# Mutating a minibinder against SlyA

The target is the transcriptional regulator SlyA from Pseudomonadota.

Target sequence: MLSNLTITQRTISMKPSIGLCIHQLSRLWRSVLDQELATLGLTQTTGVALVYIHAEGEGIAQTELARILAVEHPSLVRTLDQLVKLELIERRACQDDRRSKRLFLTEKGKALVEPVNTVRERCQLQVMQGLSEDQATQFQHTLNLLQSNALALTERSKNPT

Starting binder sequence: SQFRERFRRFRRRFRRIEAAGGSASGEDIDRAIFAARFWYQESGDAEIRAELLEILERLRRLQ

The predicted pose of the binder on its target:
Amino acid sequence: MLSNLTITQRTISMKPSIGLCIHQLSRLWRSVLDQELATLGLTQTTGVALVYIHAEGEGIAQTELARILAVEHPSLVRTLDQLVKLELIERRACQDDRRSKRLFLTEKGKALVEPVNTVRERCQLQVMQGLSEDQATQFQHTLNLLQSNALALTERSKNPT
Amino acid sequence: SQFRERFRRFRRRFRRIEAAGGSASGEDIDRAIFAARFWYQESGDAEIRAELLEILERLRRLQ
Repeated sequence: MLSNLTITQRTISMKPSIGLCIHQLSRLWRSVLDQELATLGLTQTTGVALVYIHAEGEGIAQTELARILAVEHPSLVRTLDQLVKLELIERRACQDDRRSKRLFLTEKGKALVEPVNTVRERCQLQVMQGLSEDQATQFQHTLNLLQSNALALTERSKNPT
Repeated sequence: SQFRERFRRFRRRFRRIEAAGGSASGEDIDRAIFAARFWYQESGDAEIRAELLEILERLRRLQ
């Protein structure tokens, strides 16, 4: 009685891993935003930074913005240099700490925050198309959990036992 | 958490604007509206989203 039951063919899954899916999705989402923001003279990187400075409140410290955006300080410096060159932001020295610049929008920058955020909102709706409200809510919850776990592991490697 | 602390800072900003009423500057009201829409997009919490819709309605009445 070994013949038919022992000839079971294995089905090989060709699904990418969750990690690869997240990486690919992030790149595609950025590409969509870059295409839409190009007509405003911006990229995802500069547009997101501009919007966050406005939303978090003028005078946000450069170091705090890097922490909020989860980017390395040198990467943020390059983004802010581009925004200064475009005349969309100013950096002002903090009286107590010259290393900690504070960020302010110019009038030109303020004029762009609504168009940029409209693109952000539209792109999110388009990428999320086809998800029910429950699916979108559960997806956000799952992403928050994964991010919390990754943050905890990152903190562990800074302070190994 | 950092997310929760940032949201509490926004909520305090809204309360100050509402308390100022007619004395609040149009620019401050406009920025608060922008920030409320931003937080609505950033939050996955239904209760926070419901609160933000109420905040938006009240801010638009101040415009």

Every structure and outcome here reflects a computed prediction of the interface, not an experimental measurement.

## Round 1: R31Y

With R31Y, in the binder's second helix, predicted affinity is much lower. Arginine lies against target H54 and E58, whereas the tyrosine variant cannot be placed reliably. A rigid, neutral ring probably suits this acidic spot less than a flexible, positive chain.

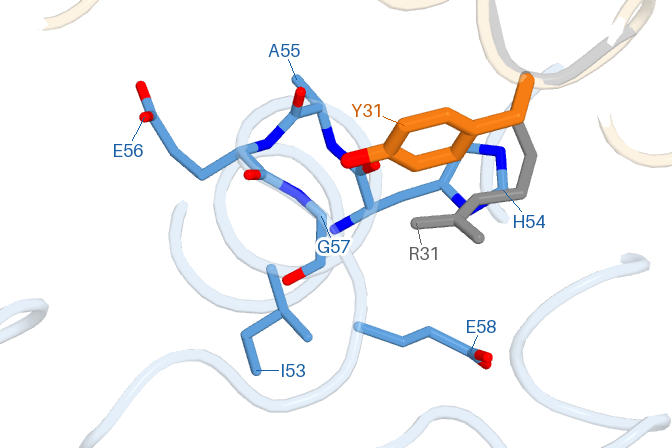
R31Y on the earlier design's pose near target H54 and E58, with the old side chain gray, the new one orange and target residues blue. Throughout, dashed lines are the polar contacts of just the one model drawn; the discussion ignores those that don't recur across predictions.

## Round 2: F34I

The second-helix mutation F34I is expected to give a weaker binder. Phenylalanine spans target V51, H54, A55, V113, E114 and N117. Isoleucine reaches only H54 and E114, suggesting that it is too small to fill the site.

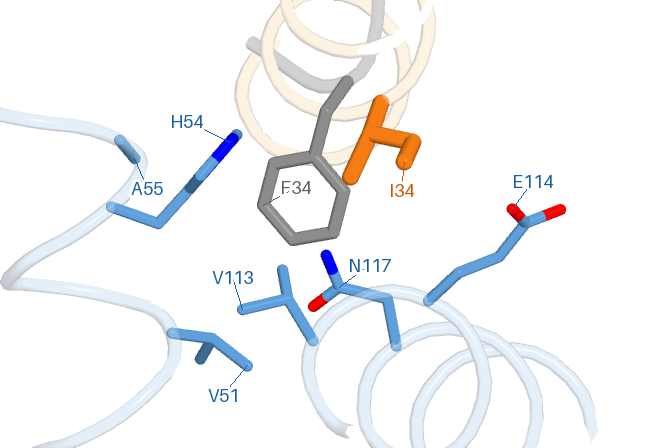
F34I among target V51, H54, A55, V113, E114 and N117.

## Round 3: R37W

R37W, a turn further along, is predicted to be severely damaging. Arginine forms salt bridges with target E114 and E121; with tryptophan, no dependable binding arrangement emerges. A bulky, uncharged ring seems a poor match for these carboxylates.

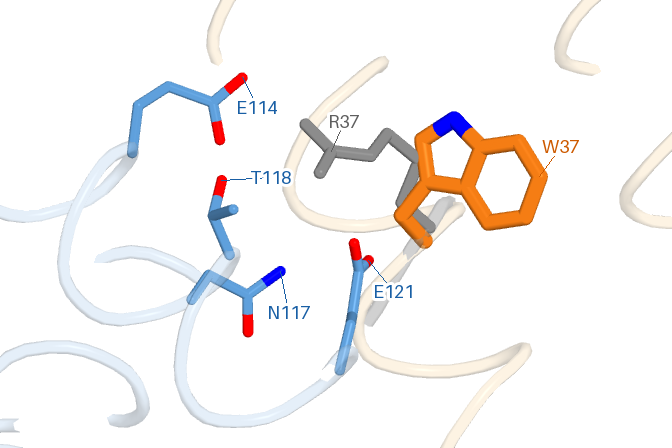
R37W on the earlier design's pose near target E114 and E121.

## Round 4: F34M

Predicted affinity is far lower with F34M. The phenylalanine's broad contact around target V51 and V113 gives way to an uncertain complex. Methionine and isoleucine are both hydrophobic, so the site appears to need the ring's flat shape as well.

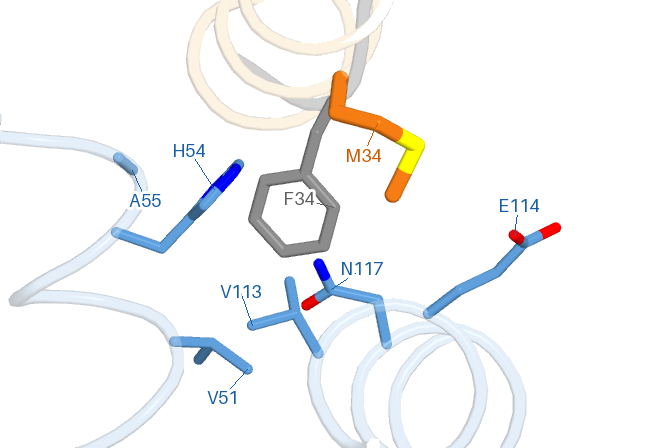
F34M near target V51, H54, A55 and V113.

## Round 5: E42Q

E42Q, late in the second helix, is expected to make a stronger binder. Glutamate hydrogen-bonds to target Y52 and forms a salt bridge with R120. With glutamine, the residue's backbone hydrogen-bonds to target Q140 and N144, while binder Q41 gains hydrogen bonds to target R120 and E121. Removing the charge may let this end of the helix settle better. E42Q joins the best design so far.

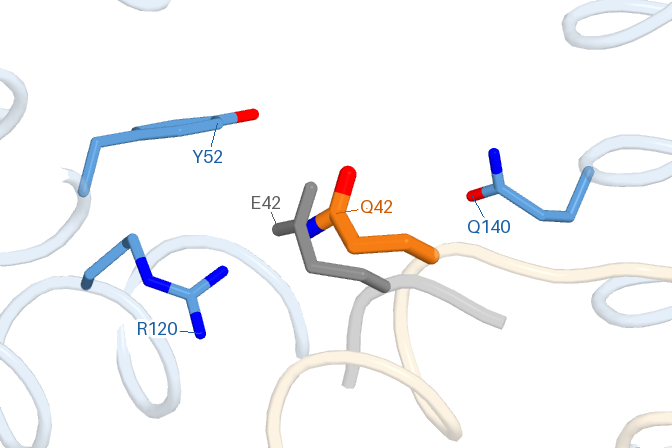
E42Q with target Y52, R120 and Q140.

## Round 6: R13L

In the first helix, R13L is predicted to be highly damaging. Arginine hydrogen-bonds to the backbone of target A55, and the leucine variant has no well-defined position on the target. A nonpolar group may sit poorly beside these polar backbone atoms.

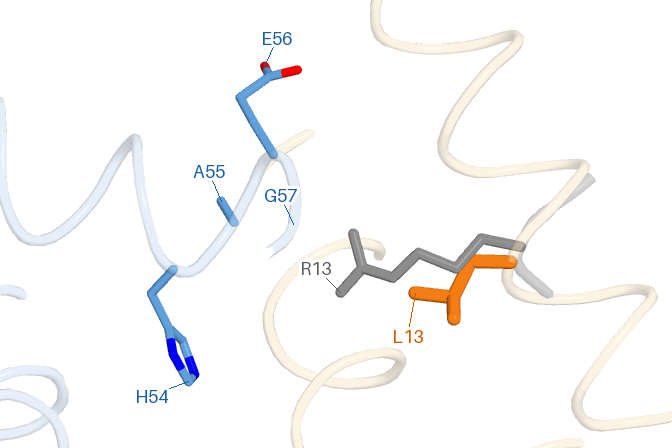
R13L on the earlier design's pose near target A55 and E56.

## Round 7: Q2L

Predicted affinity is higher with Q2L, at the start of the first helix. Glutamine touches target R67 and L151 and hydrogen-bonds to the R67 backbone. Leucine gives up that bond but rests against R67, I68 and L151, plausibly covering this largely nonpolar patch better. Q2L is carried forward alongside E42Q.

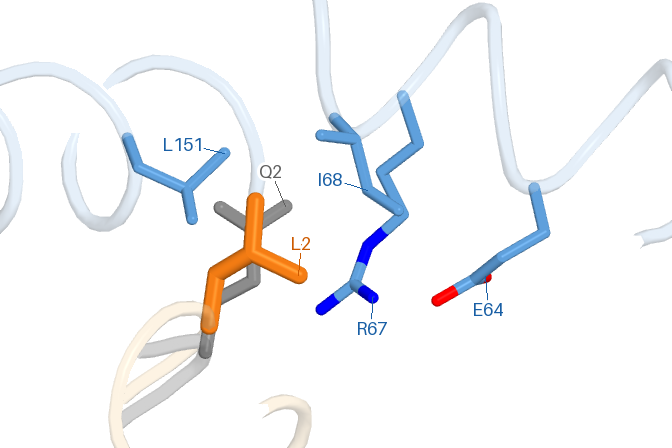
Q2L with target R67, I68 and L151.

## Round 8: I29V

I29V is predicted to be tolerated, with no real gain. Neither side chain at this second-helix position makes lasting contact with the target, which may explain why trimming it matters little. The best design so far keeps isoleucine.

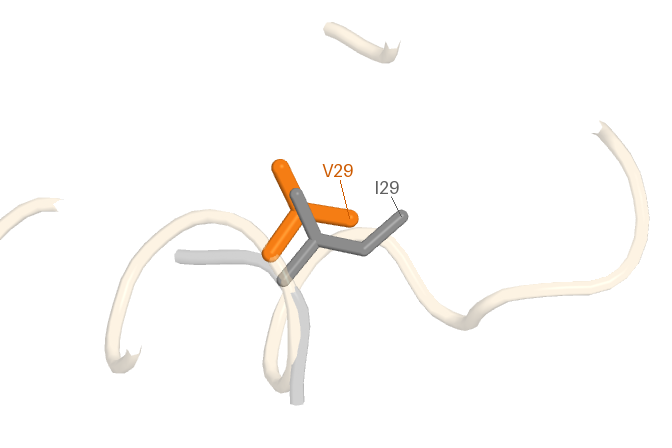
I29V, with no target residue close enough to be drawn.

## Round 9: A35I

The A35I variant is expected to be a much weaker binder. Either residue at this second-helix position touches target A55, but with isoleucine, binder F34 loses its contact with A55 and binder R13 its hydrogen bond there. The binder's G44 also loses its bond to target N144. The larger side chain probably wedges the surfaces apart.

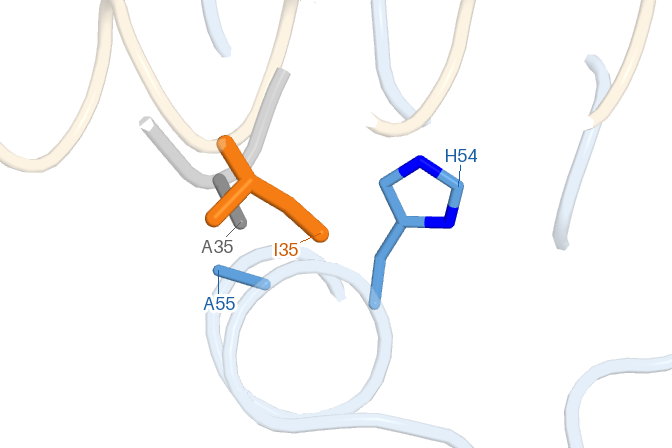
A35I beside target H54 and A55.

## Round 10: R37F

With R37F, predicted affinity is again far lower. By now the arginine only grazes target E114 and E121, yet phenylalanine leaves the binder's placement unresolved. Lost salt bridges therefore cannot be the whole explanation; as with tryptophan, an aromatic ring may be unwelcome on this acidic surface.

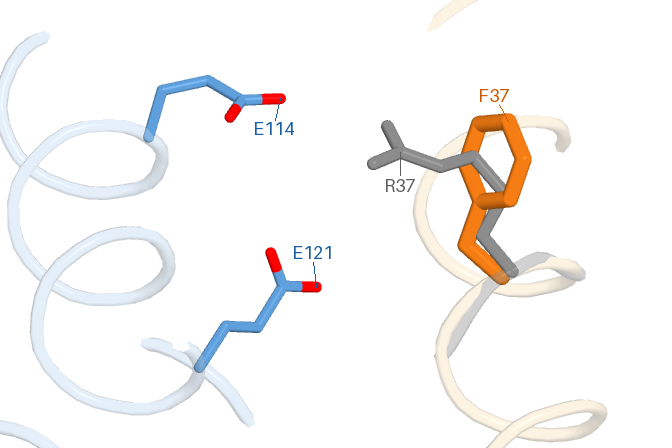
R37F on the earlier design's pose near target E114 and E121.

## Round 11: R9P

R9P, within the first helix, is predicted to be damaging. Arginine forms salt bridges with target E56 and E64, while proline holds no contact, and binder L2 slips off target R67. Proline also lacks a backbone NH, so helix distortion may add to the cost of removing the charge.

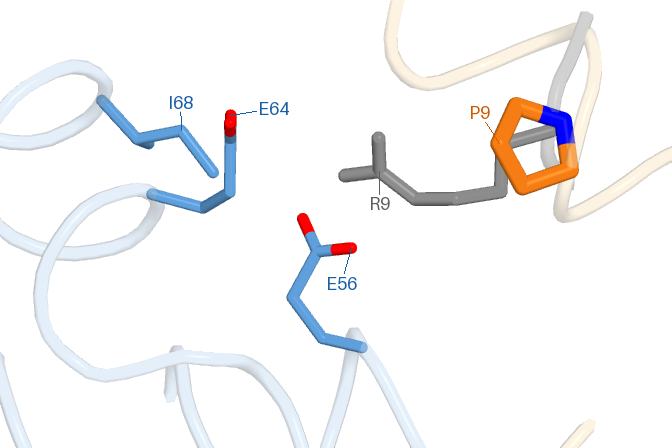
R9P near target E56, E64 and I68.

## Round 12: R13S

Predicted affinity is about the same with R13S. Arginine's hydrogen bonds to the backbone of target A55 and E56 disappear, and serine makes no lasting contact, but binder R31 gains a bond to the A55 backbone. Arginine is thus dispensable here, suggesting that leucine's problem was its nonpolar bulk. The best design so far retains R13.

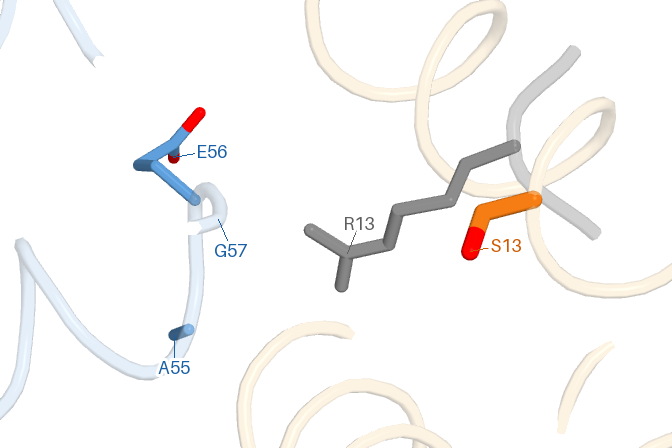
R13S near target A55, E56 and G57.

## Round 13: F38P

F38P is expected to produce a far weaker binder. Phenylalanine nestles against target V51, Y52, A55 and R120, whereas the proline variant finds no convincing fit. The mutation removes a large hydrophobic surface and probably bends the second helix, and these effects cannot be separated.

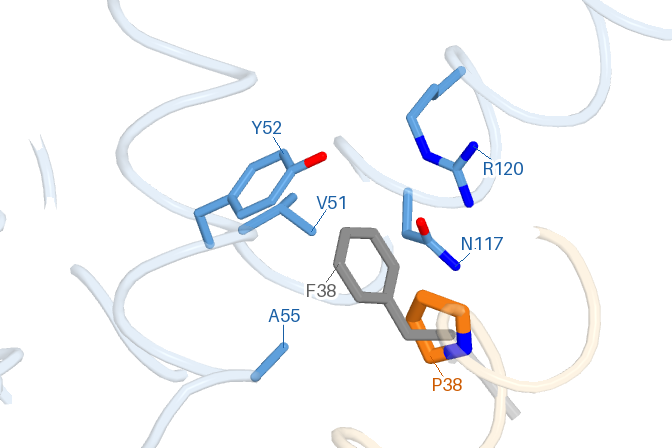
F38P on the earlier design's pose near target V51, Y52, A55 and R120.

## Round 14: E27I

Early in the second helix, E27I is predicted to be very damaging. Glutamate forms a salt bridge with target K110, despite lying near the like charge of E107. With isoleucine the modelled complex becomes unreliable, perhaps because a branched, nonpolar group suits neither charged neighbor.

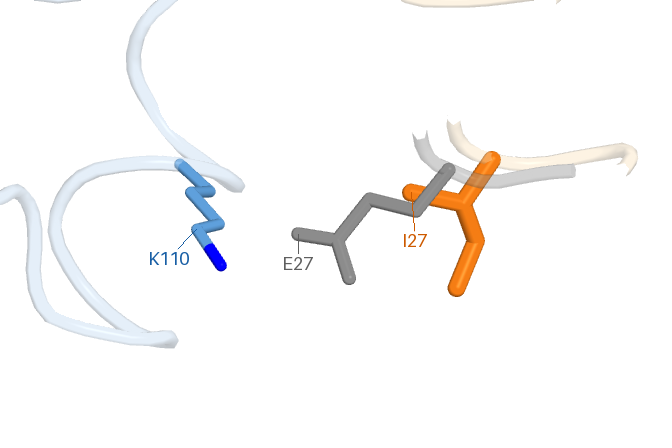
E27I near target K110.

## Round 15: W39F

W39F, in the second helix, is predicted to be advantageous. Tryptophan presses against target E56, while phenylalanine only brushes A55 and E56, and binder Q42 loses a hydrogen bond it had been making to target Y52. The contacts do not explain the gain, though a smaller ring might ease crowding. W39F enters the best design so far.

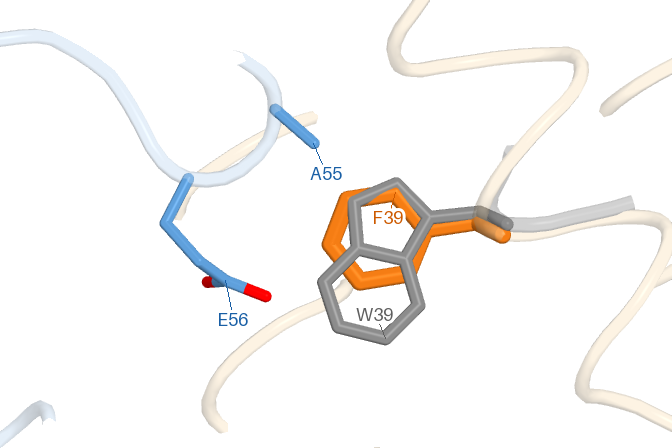
W39F beside target A55 and E56.

## Round 16: R49L

Predicted affinity is much lower with R49L, in the third helix. Arginine has only a marginal contact with target T137 and leucine has none, which hardly accounts for so large a drop. Binder L2 loses target I68, and binder R31 loses its bond to the target's H54 backbone and its contact with G57, hinting at a wider shift.

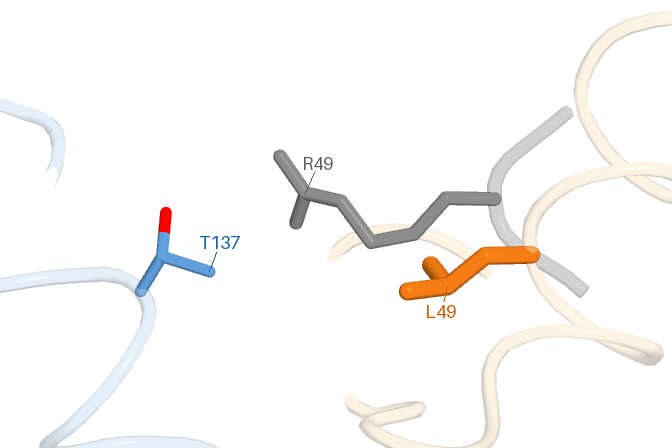
R49L near target T137.

## Round 17: E27K

The charge reversal E27K is expected to give a weaker binder. The salt bridge to target K110 goes, lysine finds no stable partner, and binder R31 again loses its H54 backbone bond and G57 contact. The penalty is milder than with isoleucine, so polarity may matter here as well as negative charge.

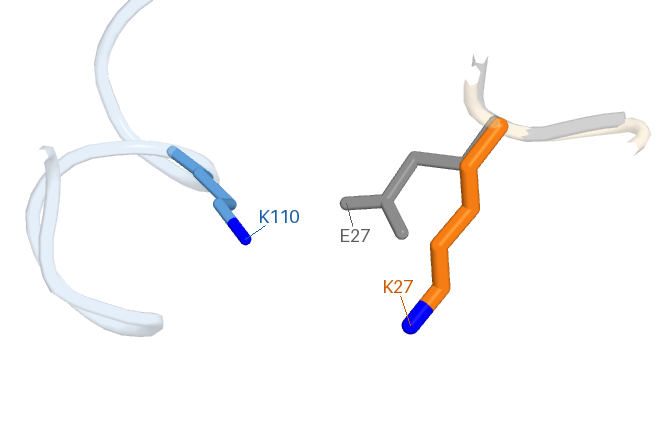
E27K near target K110.

## Round 18: G44P

G44P, in the loop after the second helix, is predicted to be tolerated. Glycine's backbone hydrogen-bonds to target N144; proline leans against that residue instead, and binder Q42 loses its own bond to it. The gains and losses seem to balance, and glycine stays.

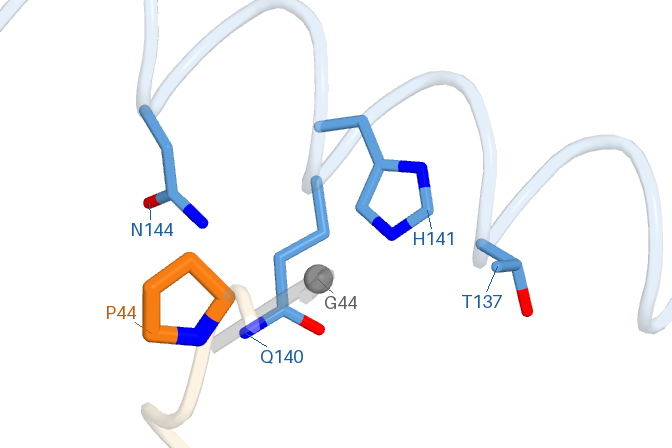
G44P near target T137, Q140, H141 and N144.

## The resulting design

The best design overall combines Q2L, W39F and E42Q. It is expected to be a much stronger binder than the starting design, and its interface is modelled with confidence.

Final binder sequence: SLFRERFRRFRRRFRRIEAAGGSASGEDIDRAIFAARFFYQQSGDAEIRAELLEILERLRRLQ

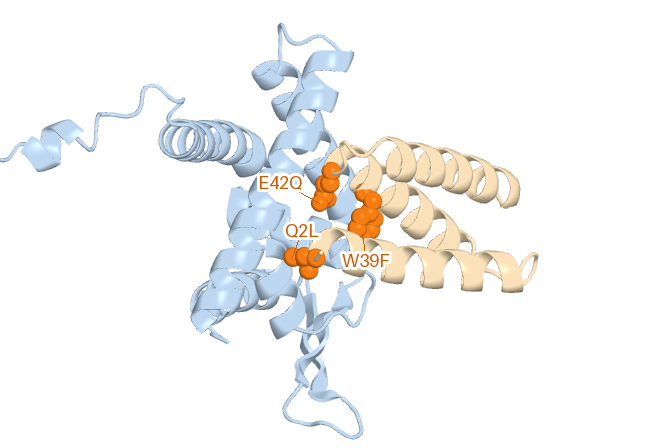
The final complex, with the target pale blue, the binder pale orange and the side chains that differ from the start as orange spheres.

## What SlyA wants from a binder

The predictions favor a core of binder F34 and F38 over the target surface around V51 and A55, with a small residue at binder position 35 to let the helices approach closely. Leucine at binder position 2 suits the patch formed by target R67, I68 and L151. Phenylalanine is preferred to tryptophan at binder position 39, and glutamine to glutamate at 42.

Around that core, the predictions favor complementary charges: binder R9 facing target E56 and E64, binder R31 beside target E58, and binder E27 paired with target K110. Arginine is also favored at binder positions 37 and 49, although its direct contacts there are slight. Position 13 accepts either arginine or serine.

The changes to avoid, on these predictions, are aromatic or aliphatic replacements for those charged residues, a positive charge at 27, nonaromatic residues at 34, extra bulk at 35 and proline within the contacting helices.